The nanobody studied here covers a mostly helical surface on the SWIB/MDM2 domain of Arabidopsis thaliana zinc finger CCCH domain-containing protein 19, where hydrophobic side chains lie among amides and acids. All structures and outcomes below are computed, and none has been checked at the bench.

Target sequence: SDETMEWASKELLDLVVHMRRGDRSFLPMLEVQTLLLAYIKRYNLRDPRRKSQVICDSRLQNLFGKSHVGHFEMLNLLDSHFLK

Starting nanobody: QVQLQESGGGLVQAGGSLRLSCTTSGFTSDNYLVSWFRQAPGEEREFVGAILSSSGDKDYADSVKGRFTISRDNAKNTFYLQMNSLKTEDTAVYYCAARKVLGLSPLWLSSKQYWGQGTQVTVSS

Computed backbone of the complex, before any changes:
């Protein structure tokens, strides 16, 4: 594996590769934010009673370390997943 | 240039209350997400809560929900963290931080985060 040379954590790359059909090329923070929001919409992960809350599926639980995450919290957590 | 300075930390008994202040300067517009974090010795920095300066929308970590409240001085550049029903587990250095908001539909945040220097909160049993 090229993980020591990758721009992102294994968990973030898993999300990126999934959403971009295998493309693991670098994405800047704003594009990662957009891709994450698209993922949440695609899999309907918003808590219907509290739209500010995301109910993490297995991929997001691996990424964020939580079963539920707030929108502001989630965006703050992304920093640690950028390795370069 | 954006600057943040925390104050109001100290020693408090369990069950007590404390209010922290975060004085900000250099906000060129009212488009920031202002966040509180905390860090205990030997642990990773932990999200506590955040407020969107433009709307007042707030979010809190589950561990503090119902006990902590974030607010803003309406006429001034100060944000507050009101901490009630304090527990020994709340002992930490508390930091305020800010990110510029780049969009609101959806919410997009700058990768640049500005940090204060921290204020110590110690909760004794």
């Amino acid at each position: 594996s090229d993980e020591t040379m990758e721009w992102a954590s294994k968990e973030l790359l898993d999300l990126v590769v999934h959403m971009r059909r295998g493309d693991r090329s670098f994405l800047p923070m704003l594009e990662v934010q957009t891709l994450l929001l698209a993922y949440i919409k695609r899999y309907n992960l918003r808590d219907p009673r509290r739209k500010s809350q995301v109910i993490c599926d297995s991929r997001l639980q691996n990424l964020f370390g939580k079963s539920h995450v707030g929108h502001f919290e989630m965006l703050n957590l992304l920093d640690s997943h950028f390795l370069k | 240039q954006v600057q943040l300075q925390e104050s109001g930390g100290g020693l408090v008994q369990a069950g007590g209350s404390l209010r922290l202040s975060c004085t900000t300067s250099g906000f060129t517009s009212d488009n920031y997400l202002v966040s509180w974090f905390r860090q205990a010795p030997g642990e990773e920095r932990e999200f506590v809560g955040a407020i969107l300066s433009s709307s007042g929308d707030k979010d809190y970590a589950d561990s503090v929900k119902g006990r902590f409240t974030i607010s803003r001085d309406n006429a001034k550049n100060t944000f507050y963290l009101q901490m009630n029903s304090l527990k020994t587990e709340d002992t930490a250095v508390y930091y305020c931080a800010a990110r510029k908001v780049l969009g609101l539909s959806p919410l997009w945040l700058s990768s640049k985060q500005y940090w204060g220097q921290g204020t110590q909160v110690t909760v004794s049993s």

Numbering runs sequentially along each chain, without an antibody scheme. At the start, the binder's Leu33, Ala50, Asp57, Asp59 and Leu107 surround target Phe72. Its Ser35 and Arg99 hydrogen-bond to target Asn76, and its CDR3 loop also reaches target Met29, Leu30, Gln33 and Leu37. Every mutation is made in the binder, on the running best.

If we mutate serine 35 to glutamine, leucine 109 to threonine and serine 111 to leucine, does the binder hold on any differently? Yes, it is predicted to lose hold. In the starting design, Ser35 in CDR1 bonds to target Asn76, while in CDR3 Leu109 meets target Gln33 and Leu75, and Ser111 meets target Met29. The variant cannot be placed reliably, and no single mutation can be blamed.

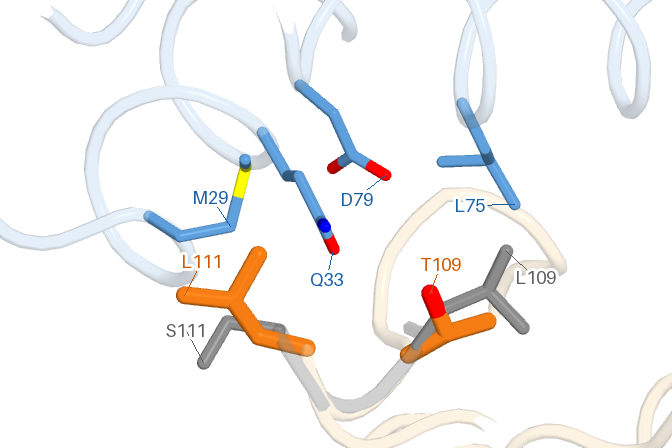
Leucine 109 to threonine and serine 111 to leucine, old side chains gray and new orange, with target Met29, Gln33, Leu75 and Asp79 in blue. These views use one predicted model apiece and draw its polar contacts as dashes; some don't hold up in repeat predictions, and the text doesn't count them.

Would you estimate that leucine 102 to valine improves, impairs or maintains binding? It is predicted to improve it slightly, and is carried forward. Leu102 in CDR3 has no steady contact, and the shorter valine only grazes target Leu30, which hardly explains the gain.

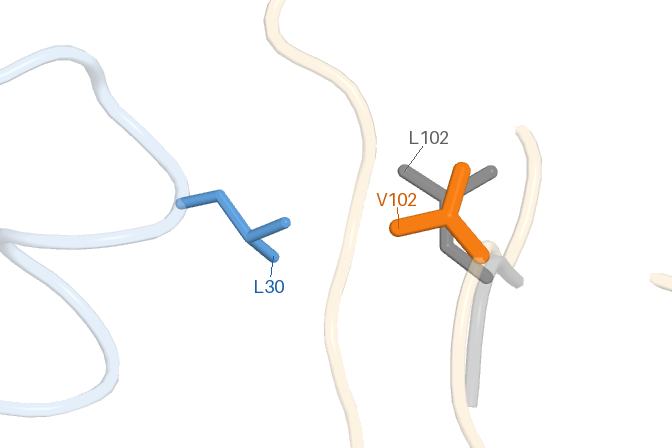
Leucine 102 to valine, with target Leu30.

How would you classify the variant with alanine 50 to isoleucine, aspartate 57 to alanine and glutamine 113 to tyrosine? Strongly affinity-reducing, by prediction. Ala50 and Asp57 in CDR2 both rest against target Phe72, and Gln113 in CDR3 brushes target Asn76. Isoleucine may crowd the phenyl ring, but with no trustworthy pose this is only a guess.

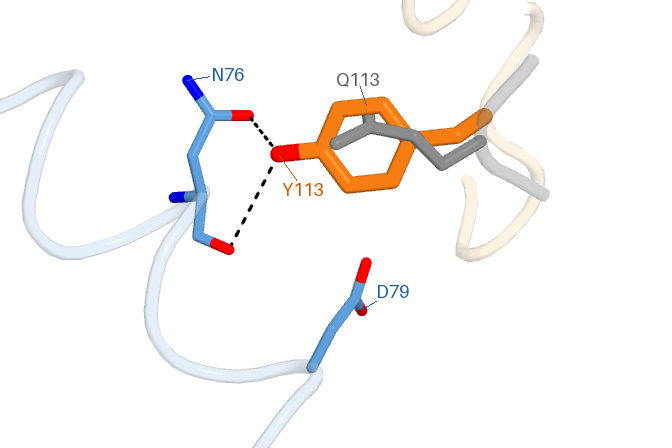
Glutamine 113 to tyrosine, with target Asn76 and Asp79.

What is your verdict on leucine 107 to tyrosine: a help, a hindrance or neither? Neither, in the model, so leucine stays. Both side chains reach from CDR3 to target Phe72. Elsewhere, the binder's Ala50 leaves that ring and Arg99 loses its bond to target Asn76, while Val102 settles on target Leu30 and Trp108 shifts from there to target Gln33. These changes may cancel.

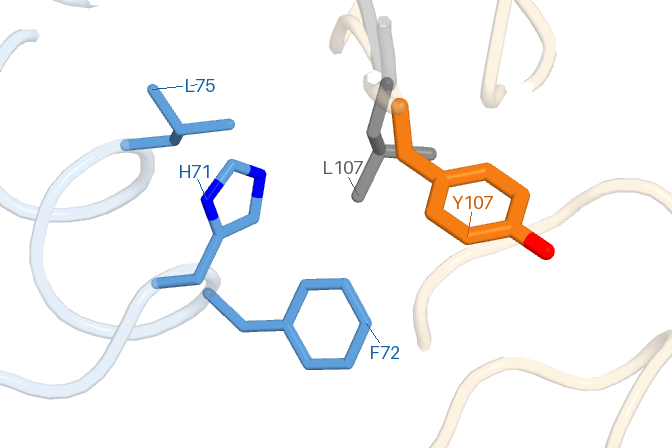
Leucine 107 to tyrosine, with target His71, Phe72 and Leu75.

Does mutating arginine 99 to histidine change the binder's hold? Yes, the predicted hold weakens. Arg99 in CDR3 hydrogen-bonds to target Asn76 and forms a salt bridge with target Asp79. Histidine, shorter and mostly uncharged, probably neither preserves these links nor offers enough packing in exchange, though its placement is uncertain.

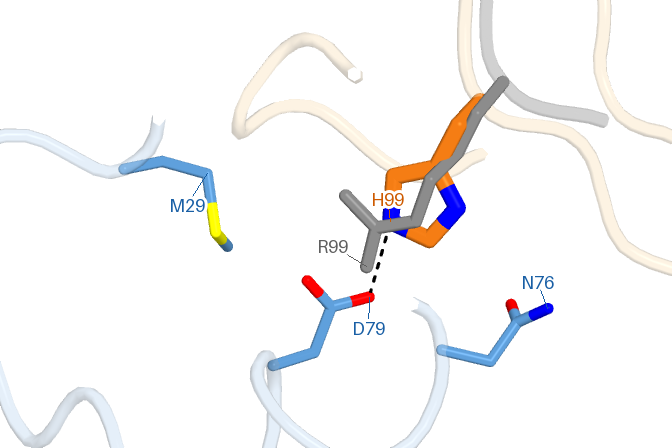
Arginine 99 to histidine, with target Met29, Asn76 and Asp79.

Do lysine 58 to tryptophan, aspartate 59 to tyrosine and proline 106 to leucine improve, impair or maintain binding? They are expected to impair it. Lys58 only skims target Phe72, and Pro106 in CDR3 leans on target Leu37. Asp59 in CDR2, however, hydrogen-bonds to target Gln53 and the backbone of target His71, Phe72 and Glu73. A small carboxylate suits backbone amides, so losing it is a plausible cause, although no dependable pose confirms this.

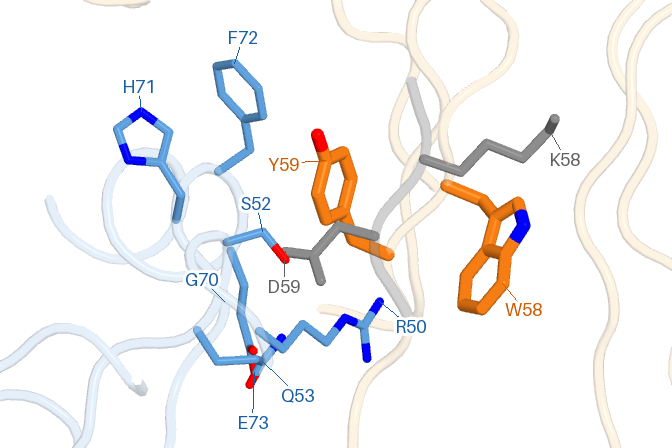
Aspartate 59 to tyrosine and lysine 58 to tryptophan, with target Gln53 and Gly70 through Glu73.

Is the combination of serine 55 to asparagine, lysine 100 to proline and proline 106 to aspartate affinity-enhancing, affinity-reducing or neutral? Slightly affinity-reducing, as computed. Binder positions 55 and 100 make no lasting contact before or after. Pro106 touches target Leu37, whereas aspartate, a poor match for that hydrophobic side chain, finds no partner. The binder's Ala50 and Leu107 also leave target Phe72, perhaps outweighing gains such as a bond from its Lys65 to target Gln53.

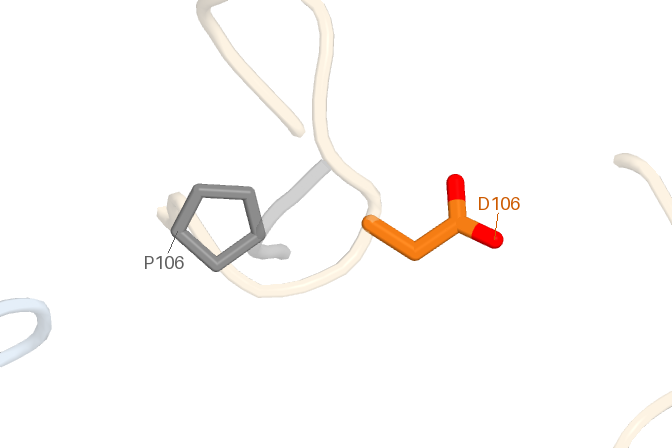
Proline 106 to aspartate, with the old binder laid onto the new pose and no target residue near enough to draw.

Are aspartate 59 to isoleucine, proline 106 to valine and leucine 109 to aspartate a help or a hindrance? A large predicted hindrance, with no credible pose. Isoleucine's side chain cannot replace the hydrogen bonds of Asp59, and aspartate brings a charge where Leu109 lies against target Leu75. Either could be costly, as could disturbing the contact of Pro106 with target Leu37.

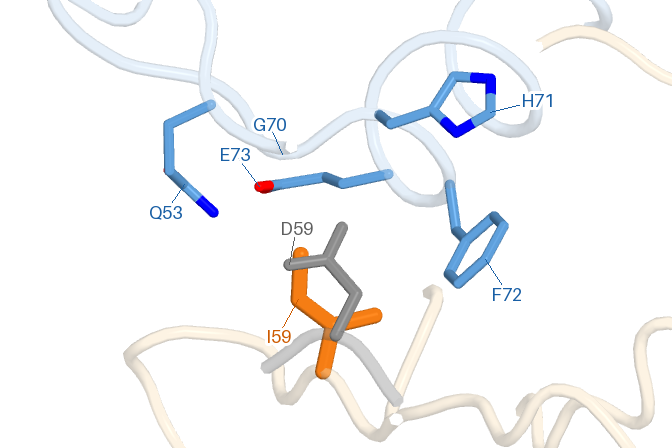
Aspartate 59 to isoleucine, with target Gln53 and Gly70 through Glu73.

With aspartate 57 to isoleucine, aspartate 59 to arginine and serine 111 to asparagine, does the binder hold on differently? Yes, its modelled hold is far weaker. Asp57 and Ser111 ordinarily touch target Phe72 and Met29, respectively, and the new contacts cannot be resolved. Arginine at 59 might seem a good match for nearby target Glu73, but the aspartate's bonds to the target backbone probably matter more.

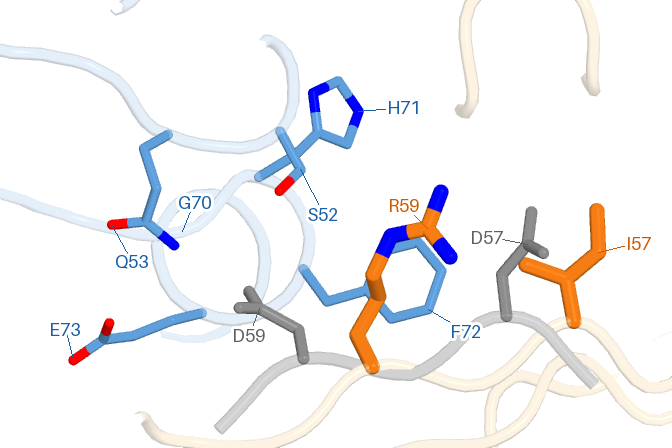
Aspartate 59 to arginine and aspartate 57 to isoleucine, with target Gln53, His71, Phe72 and Glu73.

What would you estimate for tryptophan 108 to leucine? It greatly improves predicted binding and becomes the running best. Trp108 in CDR3 lies on target Leu30, while leucine contacts both target Leu30 and Gln33. The binder's Val102 also closes onto target Leu30, and its Gln113 gains a hydrogen bond to target Asn76. The smaller hydrophobic side chain seems to let the loop sit more snugly against the helices.

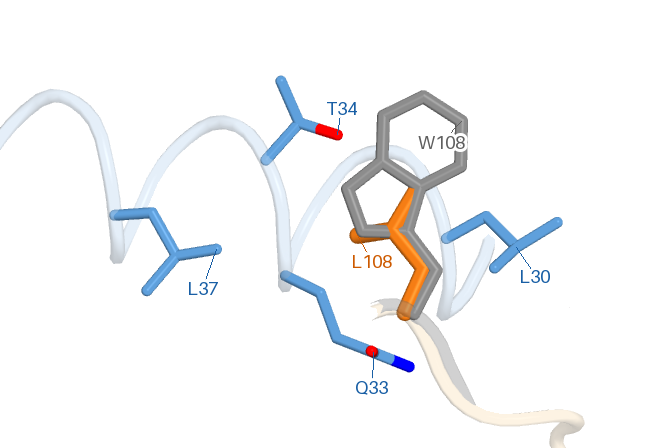
Tryptophan 108 to leucine, with target Leu30, Gln33, Thr34 and Leu37.

How would you classify arginine 99 to tryptophan? Neutral for predicted affinity, so arginine stays. The salt bridge to target Asp79 gives way to packing against target Asn76, and the binder's Gln113 moves its hydrogen bond from target Asn76 to Asp79. A broad ring may compensate where the smaller histidine cannot.

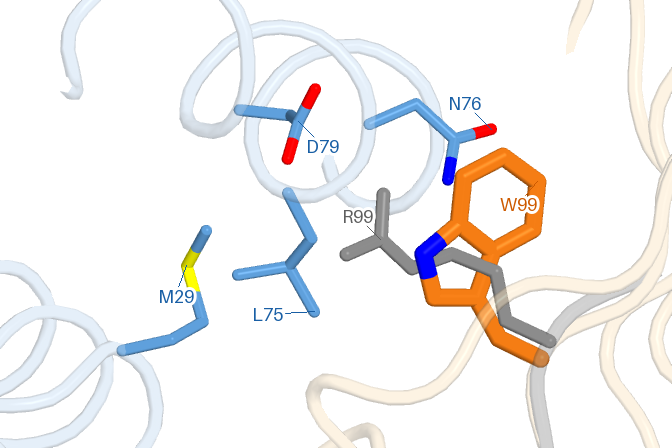
Arginine 99 to tryptophan, with target Met29, Leu75, Asn76 and Asp79.

What is your verdict on aspartate 57 to serine, serine 111 to glycine and glutamine 113 to arginine? Neither help nor hindrance is predicted, and the running best stands. Ser57 keeps the contact with target Phe72. Arg113 bonds to target Asn76, as glutamine does, and adds a bond to its backbone and a salt bridge to target Asp79. But Gly111 nearly loses target Met29 and Val102 slips off target Leu30, so lost packing may offset the polar gains.

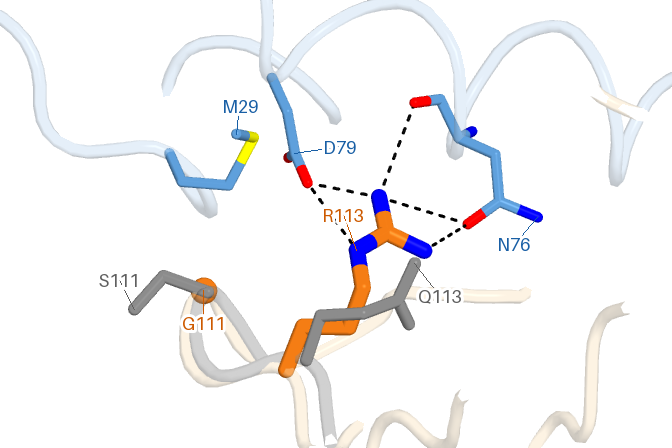
Glutamine 113 to arginine and serine 111 to glycine, with target Met29, Asn76 and Asp79.

If we mutate arginine 99 to serine, leucine 108 to methionine and leucine 109 to tryptophan, does the hold change? Yes, it is computed to be much weaker. Ser99 loses the salt bridge to target Asp79, and Met108 trades target Leu30 for Thr34. Trp109 spreads beyond target Leu75 onto Phe72 and Asn76, while the binder's Leu52 and Ser35 lose those two partners. The bulky ring may displace its neighbours, though its effect is not isolated.

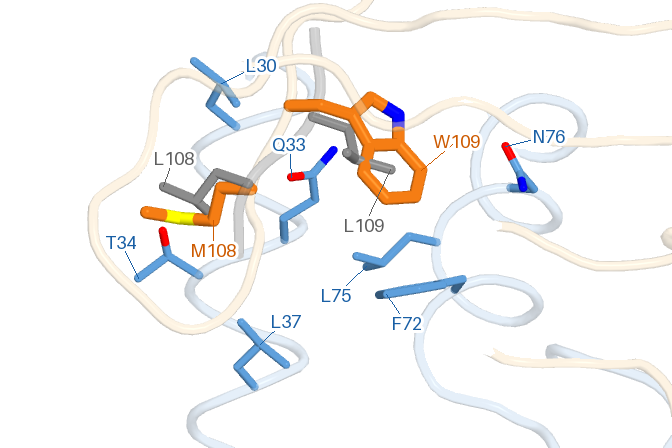
Leucine 109 to tryptophan and leucine 108 to methionine, with target Leu30, Gln33, Thr34, Phe72, Leu75 and Asn76.

Does serine 111 to methionine improve, impair or maintain binding? It is expected to maintain it, and is not kept. Either side chain rests on target Met29. The longer one finds no further partner, and the binder's Val102 and Gln113 lose their contacts with target Leu30 and Asn76.

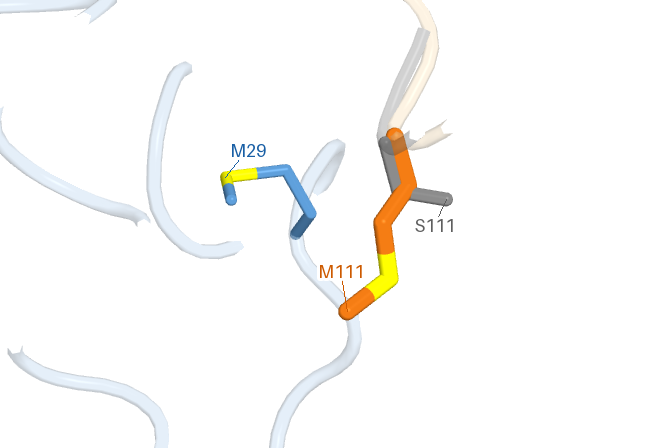
Serine 111 to methionine, with target Met29.

Which class fits lysine 100 to proline, serine 111 to proline and glutamine 113 to arginine? Slightly affinity-enhancing in the model, and all three are carried forward. Position 100 still makes no steady contact. Pro111 touches target Leu30 as well as Met29, and Arg113 adds a salt bridge to target Asp79, although Leu107 leaves target Leu75. The arginine may pay off when packing at 111 is preserved, or the prolines may stiffen CDR3; the variant cannot separate these ideas.

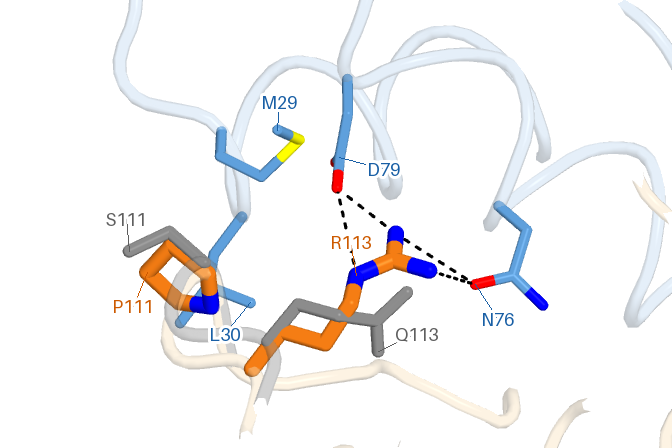
Glutamine 113 to arginine and serine 111 to proline, with target Met29, Leu30, Asn76 and Asp79.

Are serine 53 to alanine, aspartate 57 to arginine and proline 106 to serine a help, a hindrance or neither? A predicted help, giving a new running best. Position 53 has no steady contact either way, and Arg57 lies on target Phe72 as aspartate does. Ser106 gives up proline's contact with target Leu37, but its backbone and that of Leu107 now hydrogen-bond to target His71. The binder's Asp59 also no longer sits near the like charge of target Glu73. Together these may outweigh the contacts lost by binder Ser35 and Ala50.

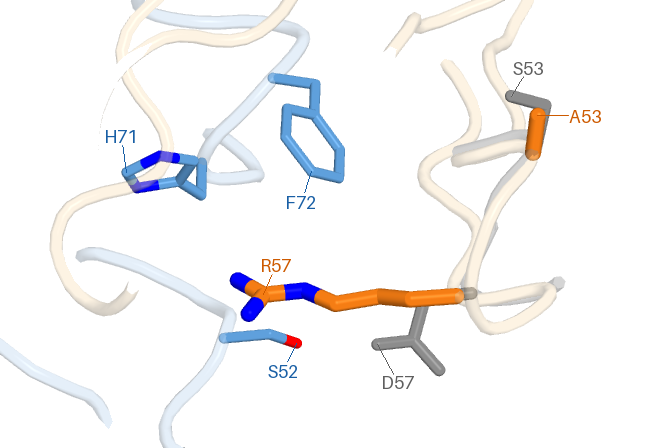
Aspartate 57 to arginine and serine 53 to alanine, with target Ser52, His71 and Phe72.

That variant is the best overall, with a confidently modelled interface and far better predicted binding than the start. It carries Ala53, Arg57, Pro100, Val102, Ser106, Leu108, Pro111 and Arg113.

Final nanobody: QVQLQESGGGLVQAGGSLRLSCTTSGFTSDNYLVSWFRQAPGEEREFVGAILASSGRKDYADSVKGRFTISRDNAKNTFYLQMNSLKTEDTAVYYCAARPVVGLSSLLLSPKRYWGQGTQVTVSS

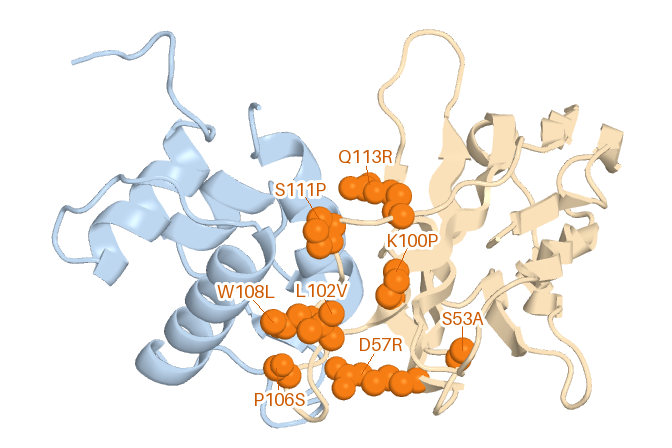
The final complex, target pale blue and binder pale orange, with side chains that differ from the start as orange spheres.

The predictions favor a binder that encloses target Phe72, here with Leu33, Leu52, Arg57 and Leu107, and keeps Asp59 bonded to the backbone of target His71 through Glu73. Every variant replacing that aspartate fares worse, though each also carries other mutations.

Against target Leu30, Gln33 and Leu75, they favor medium-sized hydrophobic side chains. Leucine over tryptophan at binder position 108 is the clearest single lesson, with valine at 102 adding a little. Leucine is the safest choice at 109, where threonine, aspartate and tryptophan all appear in losing variants. Serine at 106 and proline at 111 belong to successful combinations.

Near target Asn76 and Asp79, the favored design offers long, positively charged hydrogen-bond donors, Arg99 and Arg113. Tryptophan is tolerated at 99, but the predictions argue against histidine there and, less directly, serine.